The starting design is a 63-residue minibinder of three helices, set against a DUF4399 domain-containing protein from Alphaproteobacteria.

Target sequence: MISRSAALILFLVTICPPGWSTARAEDHEAHAVPADVGAEAAAHLLVNPPLAGPLSRGLVIVAFRTENLKIVPIYGEAALQVTPRIGHLHVTVDDGPWHWLHASVEPIVIQGLPVGPHRILLELADANHKILDAQTVSFEIWAPR

Starting design: QRVISDEDWEEFKALARRRYDAYAEAENDEKARYYAQVLKYLDEADEEDRDEIAEVWLRAFSQ

The predicted pose of the binder on its target:
Amino acid sequence: MISRSAALILFLVTICPPGWSTARAEDHEAHAVPADVGAEAAAHLLVNPPLAGPLSRGLVIVAFRTENLKIVPIYGEAALQVTPRIGHLHVTVDDGPWHWLHASVEPIVIQGLPVGPHRILLELADANHKILDAQTVSFEIWAPR
Amino acid sequence: QRVISDEDWEEFKALARRRYDAYAEAENDEKARYYAQVLKYLDEADEEDRDEIAEVWLRAFSQ
């Protein structure tokens, strides 16, 4: 079993300093990357149901992961040349004006939803905002937070 | 799954605070707001939810 201490150590190591130093390979996006690298495999978004405990108390926490795409906060047509492919999420609550970009591996967190049924649309986008995959998460709020 | 100890929970909250501080110092308003909400929730989280919450963030950060 992986100890809690080892997991906490990994957690501490993954903090990025200001200036984003872990994207070293991406600093070469001005150089041509073979076009067929970016088209080799379809990107996929995999989304978990909201955490049940927090949801029962009105807090929506949704974990996700991606295949064949790395989530980073780097945008624009030139960033399409980066390999492996990079992108982000577009998040929309209840088909309404609550919409934002989520460009990190951290789970989606939403508070303040009223009692009743809700939907969250998660769209996986490339660096230039082209939608590559999408998942809808449906749930119900019983106790607003 | 095991219930996270009080000491490990406090260390997890401290790490989230360090992330908040780093993003606030870098003037990354979106990330700073994200972690401000996370910190508020972690302070108020029911003890029964701690393992589930911590596991989600730890898994995300290990990637």
């Amino acid at each position: 079993m992986i100890s809690r201490s080892a997991a906490l150590i990994l957690f501490l190591v993954t903090i990025c300093p200001p200036g984003w130093s872990t994207a070293r390979a991406e600093d070469h996006e001005a150089h041509a990357v073979p076009a067929d690298v970016g088209a080799e495999a379809a990107a996929h978004l995999l989304v978990n149901p909201p955490l049940a405990g927090p949801l029962s108390r009105g807090l929506v926490i949704v974990a996700f992961r991606t295949e064949n795409l790395k989530i980073v906060p780097i945008y624009g047509e030139a960033a399409l040349q980066v390999t492996p492919r990079i992108g982000h999420l577009h998040v929309t609550v209840d088909d309404g004006p609550w919409h934002w970009l989520h460009a990190s591996v951290e789970p989606i967190v939403i508070q303040g939803l009223p009692v009743g049924p809700h939907r969250i649309l998660l769209e996986l986008a490339d660096a230039n905002h082209k939608i590559l995959d999408a998942q809808t998460v449906s749930f119900e709020i019983w106790a607003p937070r | 799954q095991r219930v996270i100890s009080d000491e490990d929970w406090e260390e997890f909250k401290a790490l989230a605070r360090r992330r908040y501080d780093a993003y606030a110092e870098a003037e990354n308003d979106e990330k700073a707001r994200y972690y401000a909400q996370v910190l508020k929730y972690l302070d108020e989280a029911d003890e029964e939810d701690r393992d589930e919450i911590a596991e989600v963030w730890l898994r995300a950060f290990s990637q």

The first helix meets the target's Leu12 and Ile15. The second lies along the target's loop around Glu106, which pairs with binder Arg19 and Lys31. The third covers a largely nonpolar surface formed by the target's Leu51, Pro54, Ile61, Pro107 and Val109, with binder Asp49 forming a salt bridge to the target's Arg57.

Every structure and binding effect described here is predicted by computation, not measured. Residues belong to the binder unless assigned to the target, and each mutant is built on and compared with the incumbent, the best design so far.

## Mutant 1

In p.Ile4Gln/p.Asp49Gln/p.Trp57Ile, Ile4 has no lasting target contact, Asp49 pairs with the target's Arg57, and Trp57 covers the target's Ile61, Pro107 and Val109. Predicted affinity is compromised, and the starting design stays. No reliable pose emerges. Losing the charge pair or the broad aromatic ring could each be responsible.

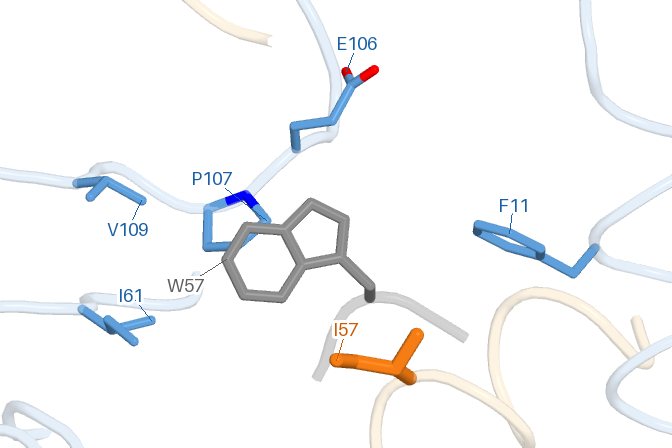
Mutation p.Trp57Ile, overlaid on the earlier pose near target Ile61, Pro107 and Val109, with the old side chain gray, the new one orange and target residues blue. Throughout, dashed lines are the polar contacts of just the one model drawn; the text follows the consensus of the predictions, so the two can differ.

## Mutant 2

The mutation p.Tyr41Ile replaces a second-helix ring that rests against the target's Leu59. The modelled grip is far tighter than before, and this mutant becomes the incumbent. Ile41 reaches both Leu59 and Val109 of the target, the pose shifts, and Glu52 gains a hydrogen bond to the backbone of target Gly53. A compact, branched hydrocarbon probably fits this nonpolar patch better than a bulky phenol, letting the binder settle.

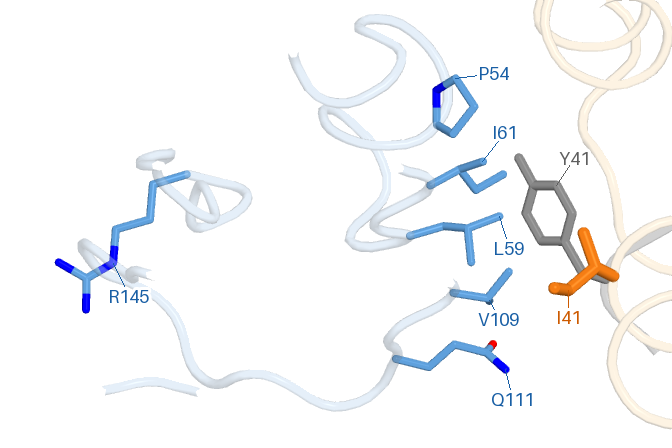
Mutation p.Tyr41Ile with target Leu59, Ile61 and Val109.

## Mutant 3

The pair p.Ile53Asn/p.Ala60Lys alters the third helix, where Ile53 contacts the target's Pro54 and Ala60 grazes its Val105, Glu106 and Pro107. The computed binding call is a large loss, with no dependable pose. An amide may suit the nonpolar surface poorly, or lysine may crowd the space alanine occupies.

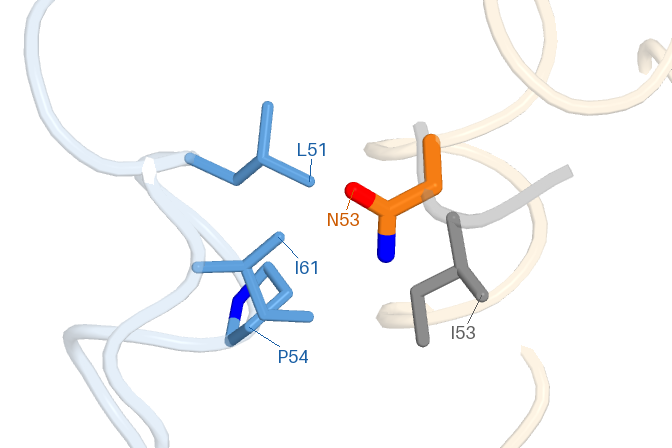
Mutation p.Ile53Asn, overlaid on the earlier pose, with target Leu51, Pro54 and Ile61.

## Mutant 4

With p.Gln37Thr, a second-helix residue lying against the target's Val109 is shortened. This binder is predicted to engage the target about as tightly as the incumbent, which stays. Thr37 only brushes the target's Val109 and Gln111, suggesting that the glutamine's contact contributes little.

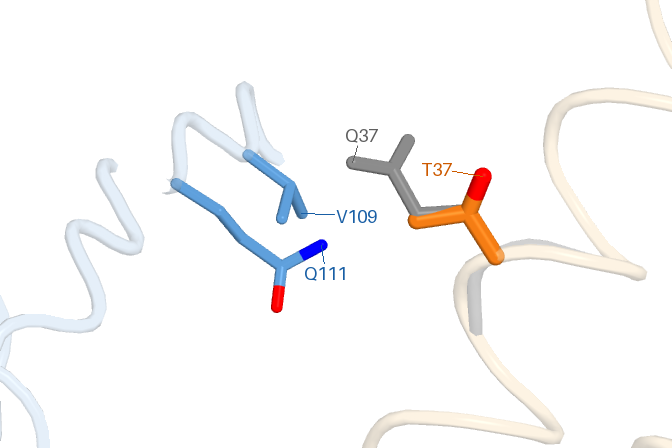
Mutation p.Gln37Thr with target Val109 and Gln111.

## Mutant 5

In p.Tyr34Gln/p.Glu48Leu, Tyr34 lies against the target's Glu106 and hydrogen-bonds to its Pro107 backbone, while Glu48 pairs with its Arg57. Predicted affinity is severely compromised. Gln34 and Leu48 merely skim the target's Ser104 and Arg57, respectively, and Lys31 loses its salt bridge. New contacts from Ile53, Trp57 and Ala60 do not compensate. Glutamine plausibly lacks the reach and flat face of tyrosine, although its effect is not isolated.

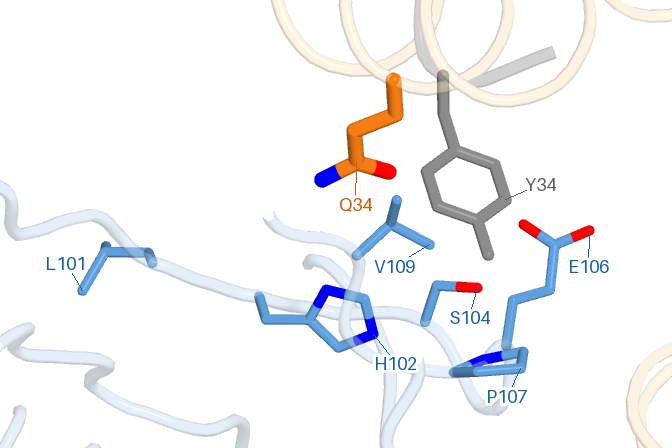
Mutation p.Tyr34Gln with target His102, Ser104, Glu106 and Pro107.

## Mutant 6

The combination p.Lys31Met/p.Glu48Arg changes Lys31, which touches the target's Ser104 and pairs with its Glu106, and Glu48, a partner of its Arg57. The modelled grip is tighter than before, and both mutations are carried forward. Met31 keeps the Ser104 contact, while Ile41 reaches the target's Gln111 and Ala60 its Val105. Arg48 puts like charge near target Arg57, so charge does not explain the gain. Both salt bridges appear dispensable, which points to Tyr34 as the likelier source of the previous loss.

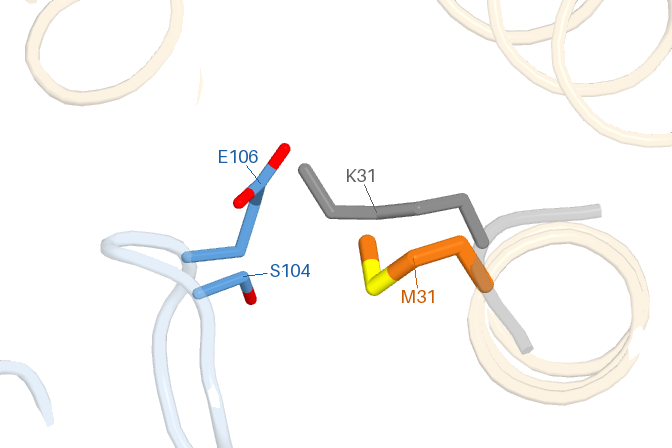
Mutation p.Lys31Met with target Ser104 and Glu106.

## Mutant 7

The mutation p.Asp49Tyr replaces the carboxylate that sits against the target's Gly53 and Pro54 and pairs with its Arg57. The computed binding call is a loss. Tyr49 touches all three and hydrogen-bonds to the target's Ser56, while Leu58 gains target Leu8 and Val56 loses target Ala63. Added surface apparently cannot replace the salt bridge.

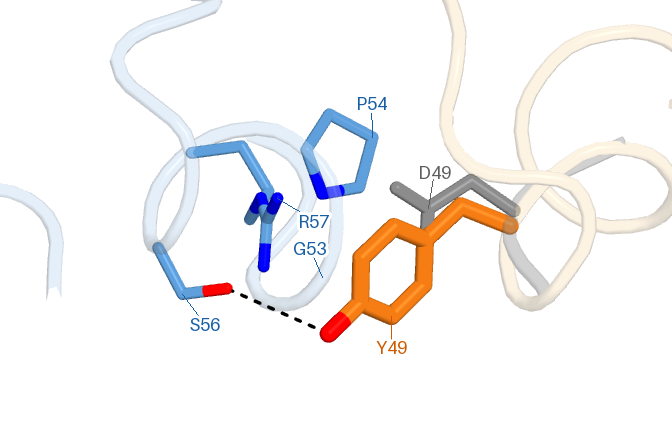
Mutation p.Asp49Tyr with target Gly53, Pro54, Ser56 and Arg57.

## Mutant 8

In p.Glu30Ser/p.Tyr35Arg/p.Asp49Ala, Glu30 skims the target's Leu101 to Ala103, Tyr35 hydrogen-bonds to its Glu106, and Asp49 pairs with its Arg57. This binder is predicted to engage the target far less tightly than the incumbent, and it finds no trustworthy pose. Removing the Asp49 charge is a likely contributor, but the other mutations may add to the loss.

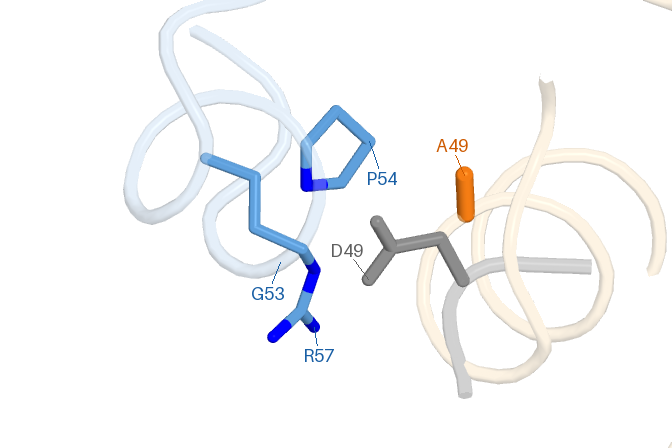
Mutation p.Asp49Ala, overlaid on the earlier pose, with target Gly53, Pro54 and Arg57.

## Mutant 9

The pair p.Asp49Ser/p.Glu52Val changes the partner of target Arg57 along with Glu52, which touches the target's Leu51 and hydrogen-bonds to the backbone of its Ala52 and Gly53. Predicted affinity is severely compromised, and the binder cannot be placed with confidence. Serine has no charge and valine cannot accept side-chain hydrogen bonds, so adjacent anchors are probably lost together.

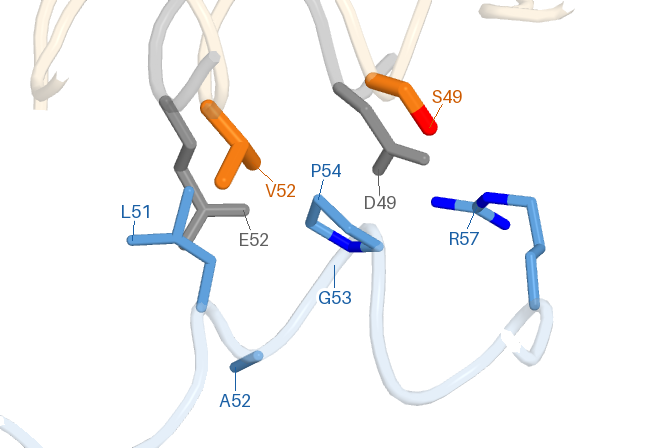
Mutations p.Asp49Ser/p.Glu52Val, overlaid on the earlier pose, with target Leu51, Ala52, Gly53 and Arg57.

## Mutant 10

The mutation p.Gln37Thr returns on the present incumbent, where Gln37 still contacts the target's Val109. The modelled grip is essentially no tighter or looser than before, and the glutamine stays. Thr37 grazes target Gln111 and Ile41 loses target Val109, so that contact alone is unlikely to explain the isoleucine's advantage.

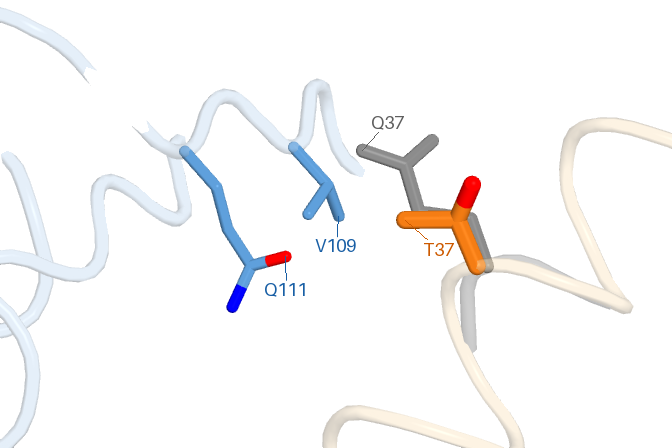
Mutation p.Gln37Thr with target Val109 and Gln111.

## Mutant 11

With p.Glu25Arg, charge is reversed at a first-helix position lacking any persistent target contact. The computed binding call is no appreciable change, and the mutation is not retained. Arg25 also stays clear of the target, which probably explains the tolerance, although the pose shifts and Trp57 gains a hydrogen bond to target Glu106.

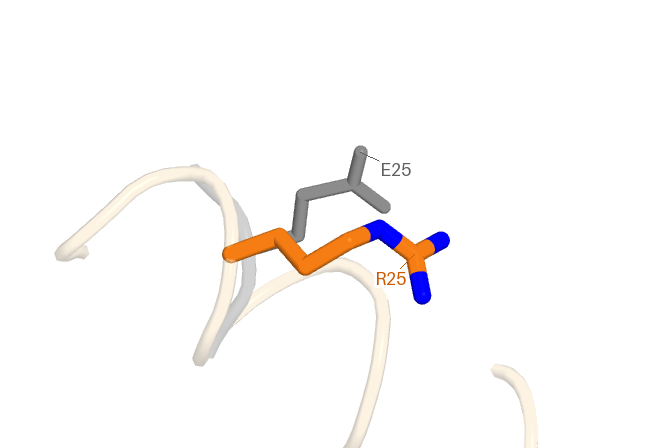
Mutation p.Glu25Arg, with no target residue close enough to draw.

## Mutant 12

In p.Tyr23Ile/p.Asp49Leu, Tyr23 lightly touches the target's Glu106 and Asp49 pairs with its Arg57. This binder is predicted to engage the target less tightly than the incumbent. Ile23 skims target Val13, and Leu49 meets target Gly53, Pro54 and Arg57 without a charge pair. In the shifted pose, Arg19 gains the target's Phe11 and Leu12, but Met31 and Tyr34 lose contacts around its Glu106 loop. The missing carboxylate again offers a plausible cause.

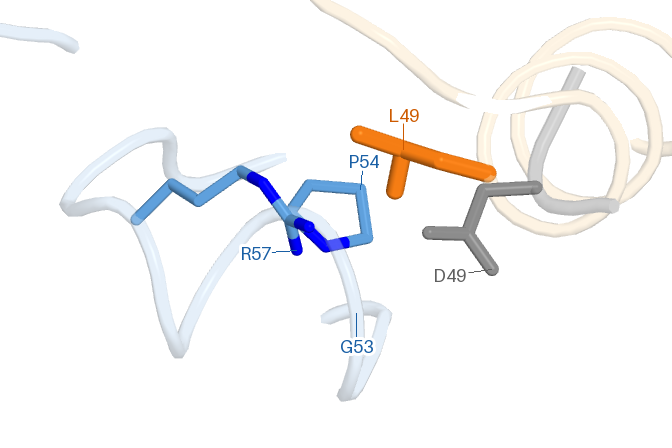
Mutation p.Asp49Leu with target Gly53, Pro54 and Arg57.

## Mutant 13

The set p.Arg2Val/p.Val56Ala/p.Arg59Glu changes two arginines without stable target contacts, plus Val56, which touches the target's Leu51, Ala63 and Pro107. Predicted affinity is improved, and all three mutations enter the incumbent. Val2 and Glu59 stay off the interface, and Ala56 keeps only Leu51. The pose shifts: Trp57 hydrogen-bonds to target Glu106, Met31 reaches target Ala103 and Arg48 leans on target Arg57, while Tyr34 and Gln37 release target Val109 and Ala60 releases target Val105. The smaller alanine may let the helix reseat, but no single mutation can be credited.

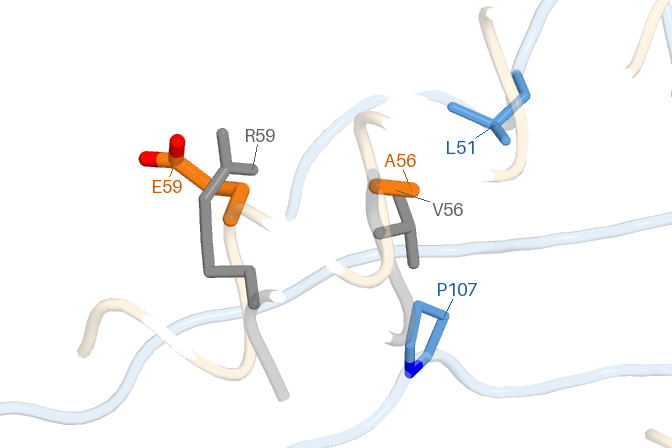
Mutations p.Val56Ala/p.Arg59Glu with target Leu51 and Pro107.

## Mutant 14

The mutation p.Glu7Lys reverses a first-helix charge that has no regular target partner. The modelled grip is about the same as before, so the incumbent stands. Lys7 finds no partner either, and a new hydrogen bond from Gln63 to the target's Phe64 backbone brings no evident benefit.

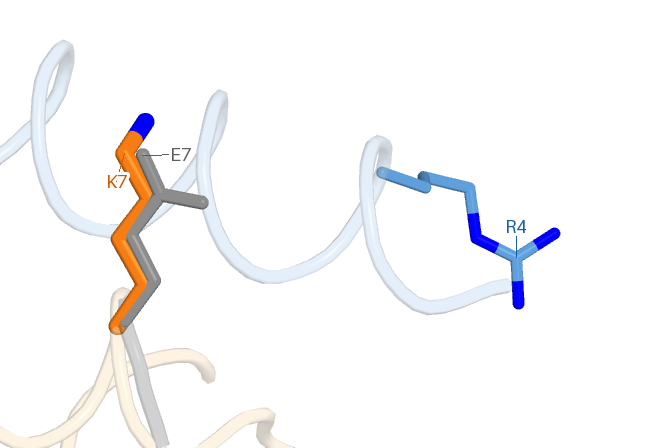
Mutation p.Glu7Lys with target Arg4.

## Mutant 15

At the C-terminus, p.Ser62Ala/p.Gln63Arg alters Ser62, which makes no sustained contact, and Gln63, which rests against the target's Arg65. The computed binding call is no real change, and neither mutation is kept. Ala62 remains free, while Arg63 keeps the contact despite the like charge. A mobile chain end may tolerate such repulsion.

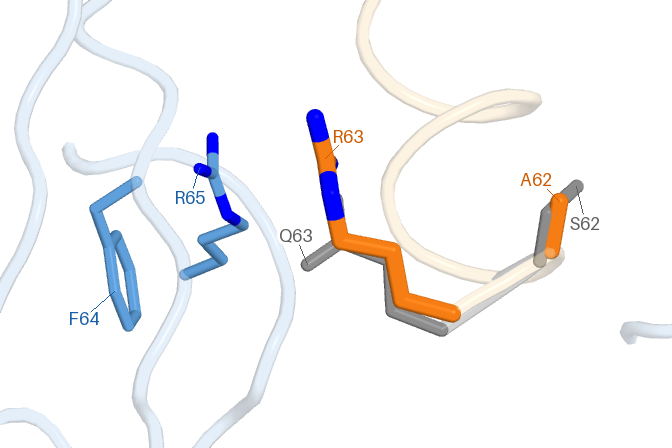
Mutations p.Ser62Ala/p.Gln63Arg with target Phe64 and Arg65.

## Mutant 16

In the second helix, p.Met31Asn/p.Gln37Asn/p.Lys40Arg changes Met31, which contacts the target's Ala103 and Ser104, and two residues that skim its Val109 and Gln111, respectively. This binder is predicted to engage the target less tightly than the incumbent. The pose shifts, Asn31 loses its hold, Asn37 remains marginal and Arg40 meets target Gln111. Asparagine may be too short at position 31, though the mutations are not tested separately.

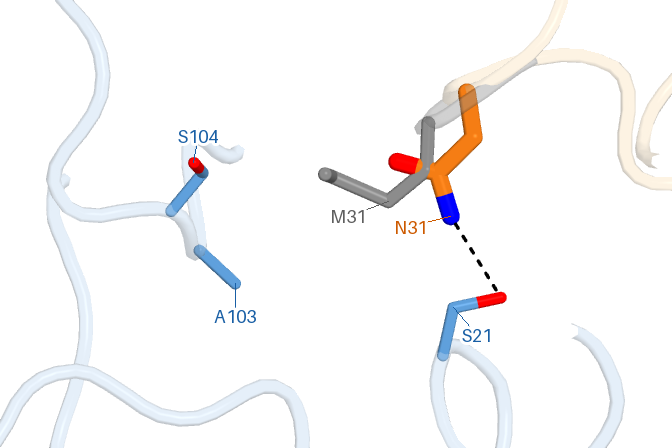
Mutation p.Met31Asn with target Ala103 and Ser104.

## Mutant 17

With p.Glu47Pro, proline replaces a residue at the start of the third helix that has no enduring target contact. Predicted affinity is essentially unaltered, and the incumbent stays. Pro47 is likewise unengaged, and a helix's first turn often accepts proline. Met31 loses target Ala103 and Arg48 loses target Arg57, suggesting that these contacts are minor.

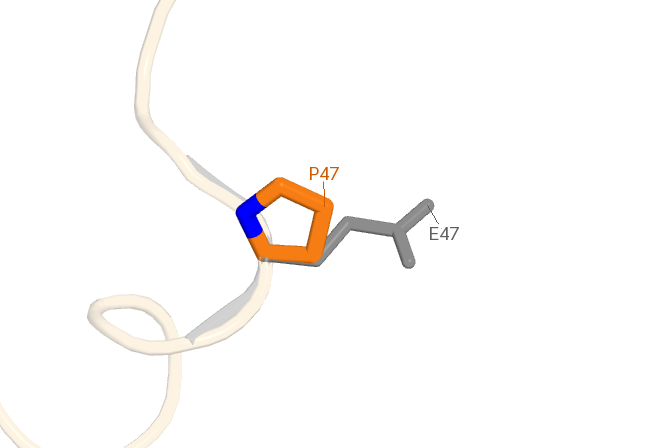
Mutation p.Glu47Pro, with no target residue close enough to draw.

## Mutant 18

The mutation p.Phe61Leu replaces a third-helix ring that contacts the target's Phe11 and Glu106. The modelled grip is about as tight as before, and the phenylalanine stays. Leu61 retains only the Glu106 contact, so the meeting of aromatic rings appears optional.

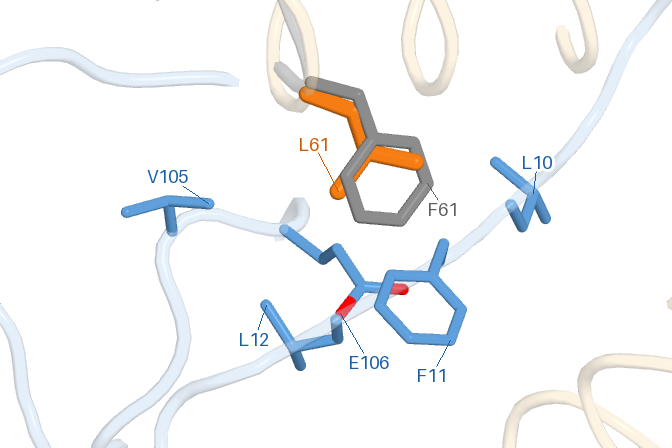
Mutation p.Phe61Leu with target Phe11 and Glu106.

## What the predictions favor

The best design is mutant 13, which carries p.Arg2Val/p.Lys31Met/p.Tyr41Ile/p.Glu48Arg/p.Val56Ala/p.Arg59Glu. It has a confidently modelled interface and is predicted to bind far better than the starting design.

Final design: QVVISDEDWEEFKALARRRYDAYAEAENDEMARYYAQVLKILDEADERDRDEIAEAWLEAFSQ

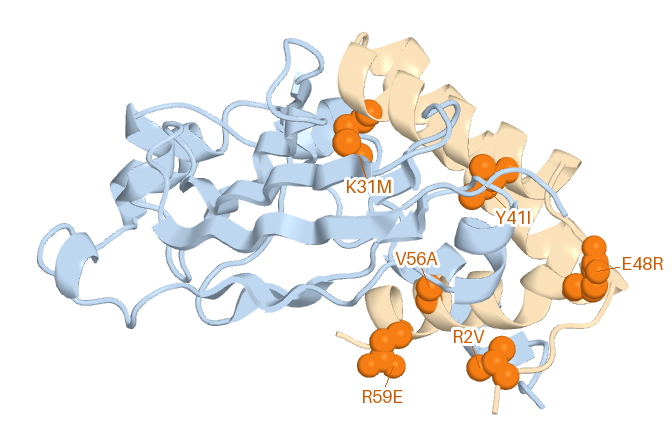
The final complex, with the target pale blue, the binder pale orange and side chains that differ from the start as orange spheres.

The clearest preferences are a compact hydrophobic residue at position 41, beside the target's Leu59, and aspartate at position 49, facing its Arg57. Isoleucine at 41 gives a large predicted gain on its own, and every mutant lacking Asp49 fares worse, although only the tyrosine replacement isolates that position.

The remaining preferences rest on combined mutations. The predictions favor nonpolar Ile53 and Trp57 over the target's Pro54, Ile61, Pro107 and Val109, with small residues at 56 and 60. They favor Glu52 hydrogen-bonding to the target's Ala52 and Gly53 backbone, Tyr34 and Tyr35 offering rings and hydroxyls to its Glu106 loop, and a long side chain such as Met31 reaching its Ser104. Positions 7, 25, 37, 47 and 61 to 63 tolerate the changes tried, and salt bridges from 31 and 48 appear unnecessary.

The predictions argue against neutralizing Asp49, restoring the bulky tyrosine at 41, placing polar groups on the nonpolar face of the third helix, and giving up the tyrosines that hold the target's Glu106 loop.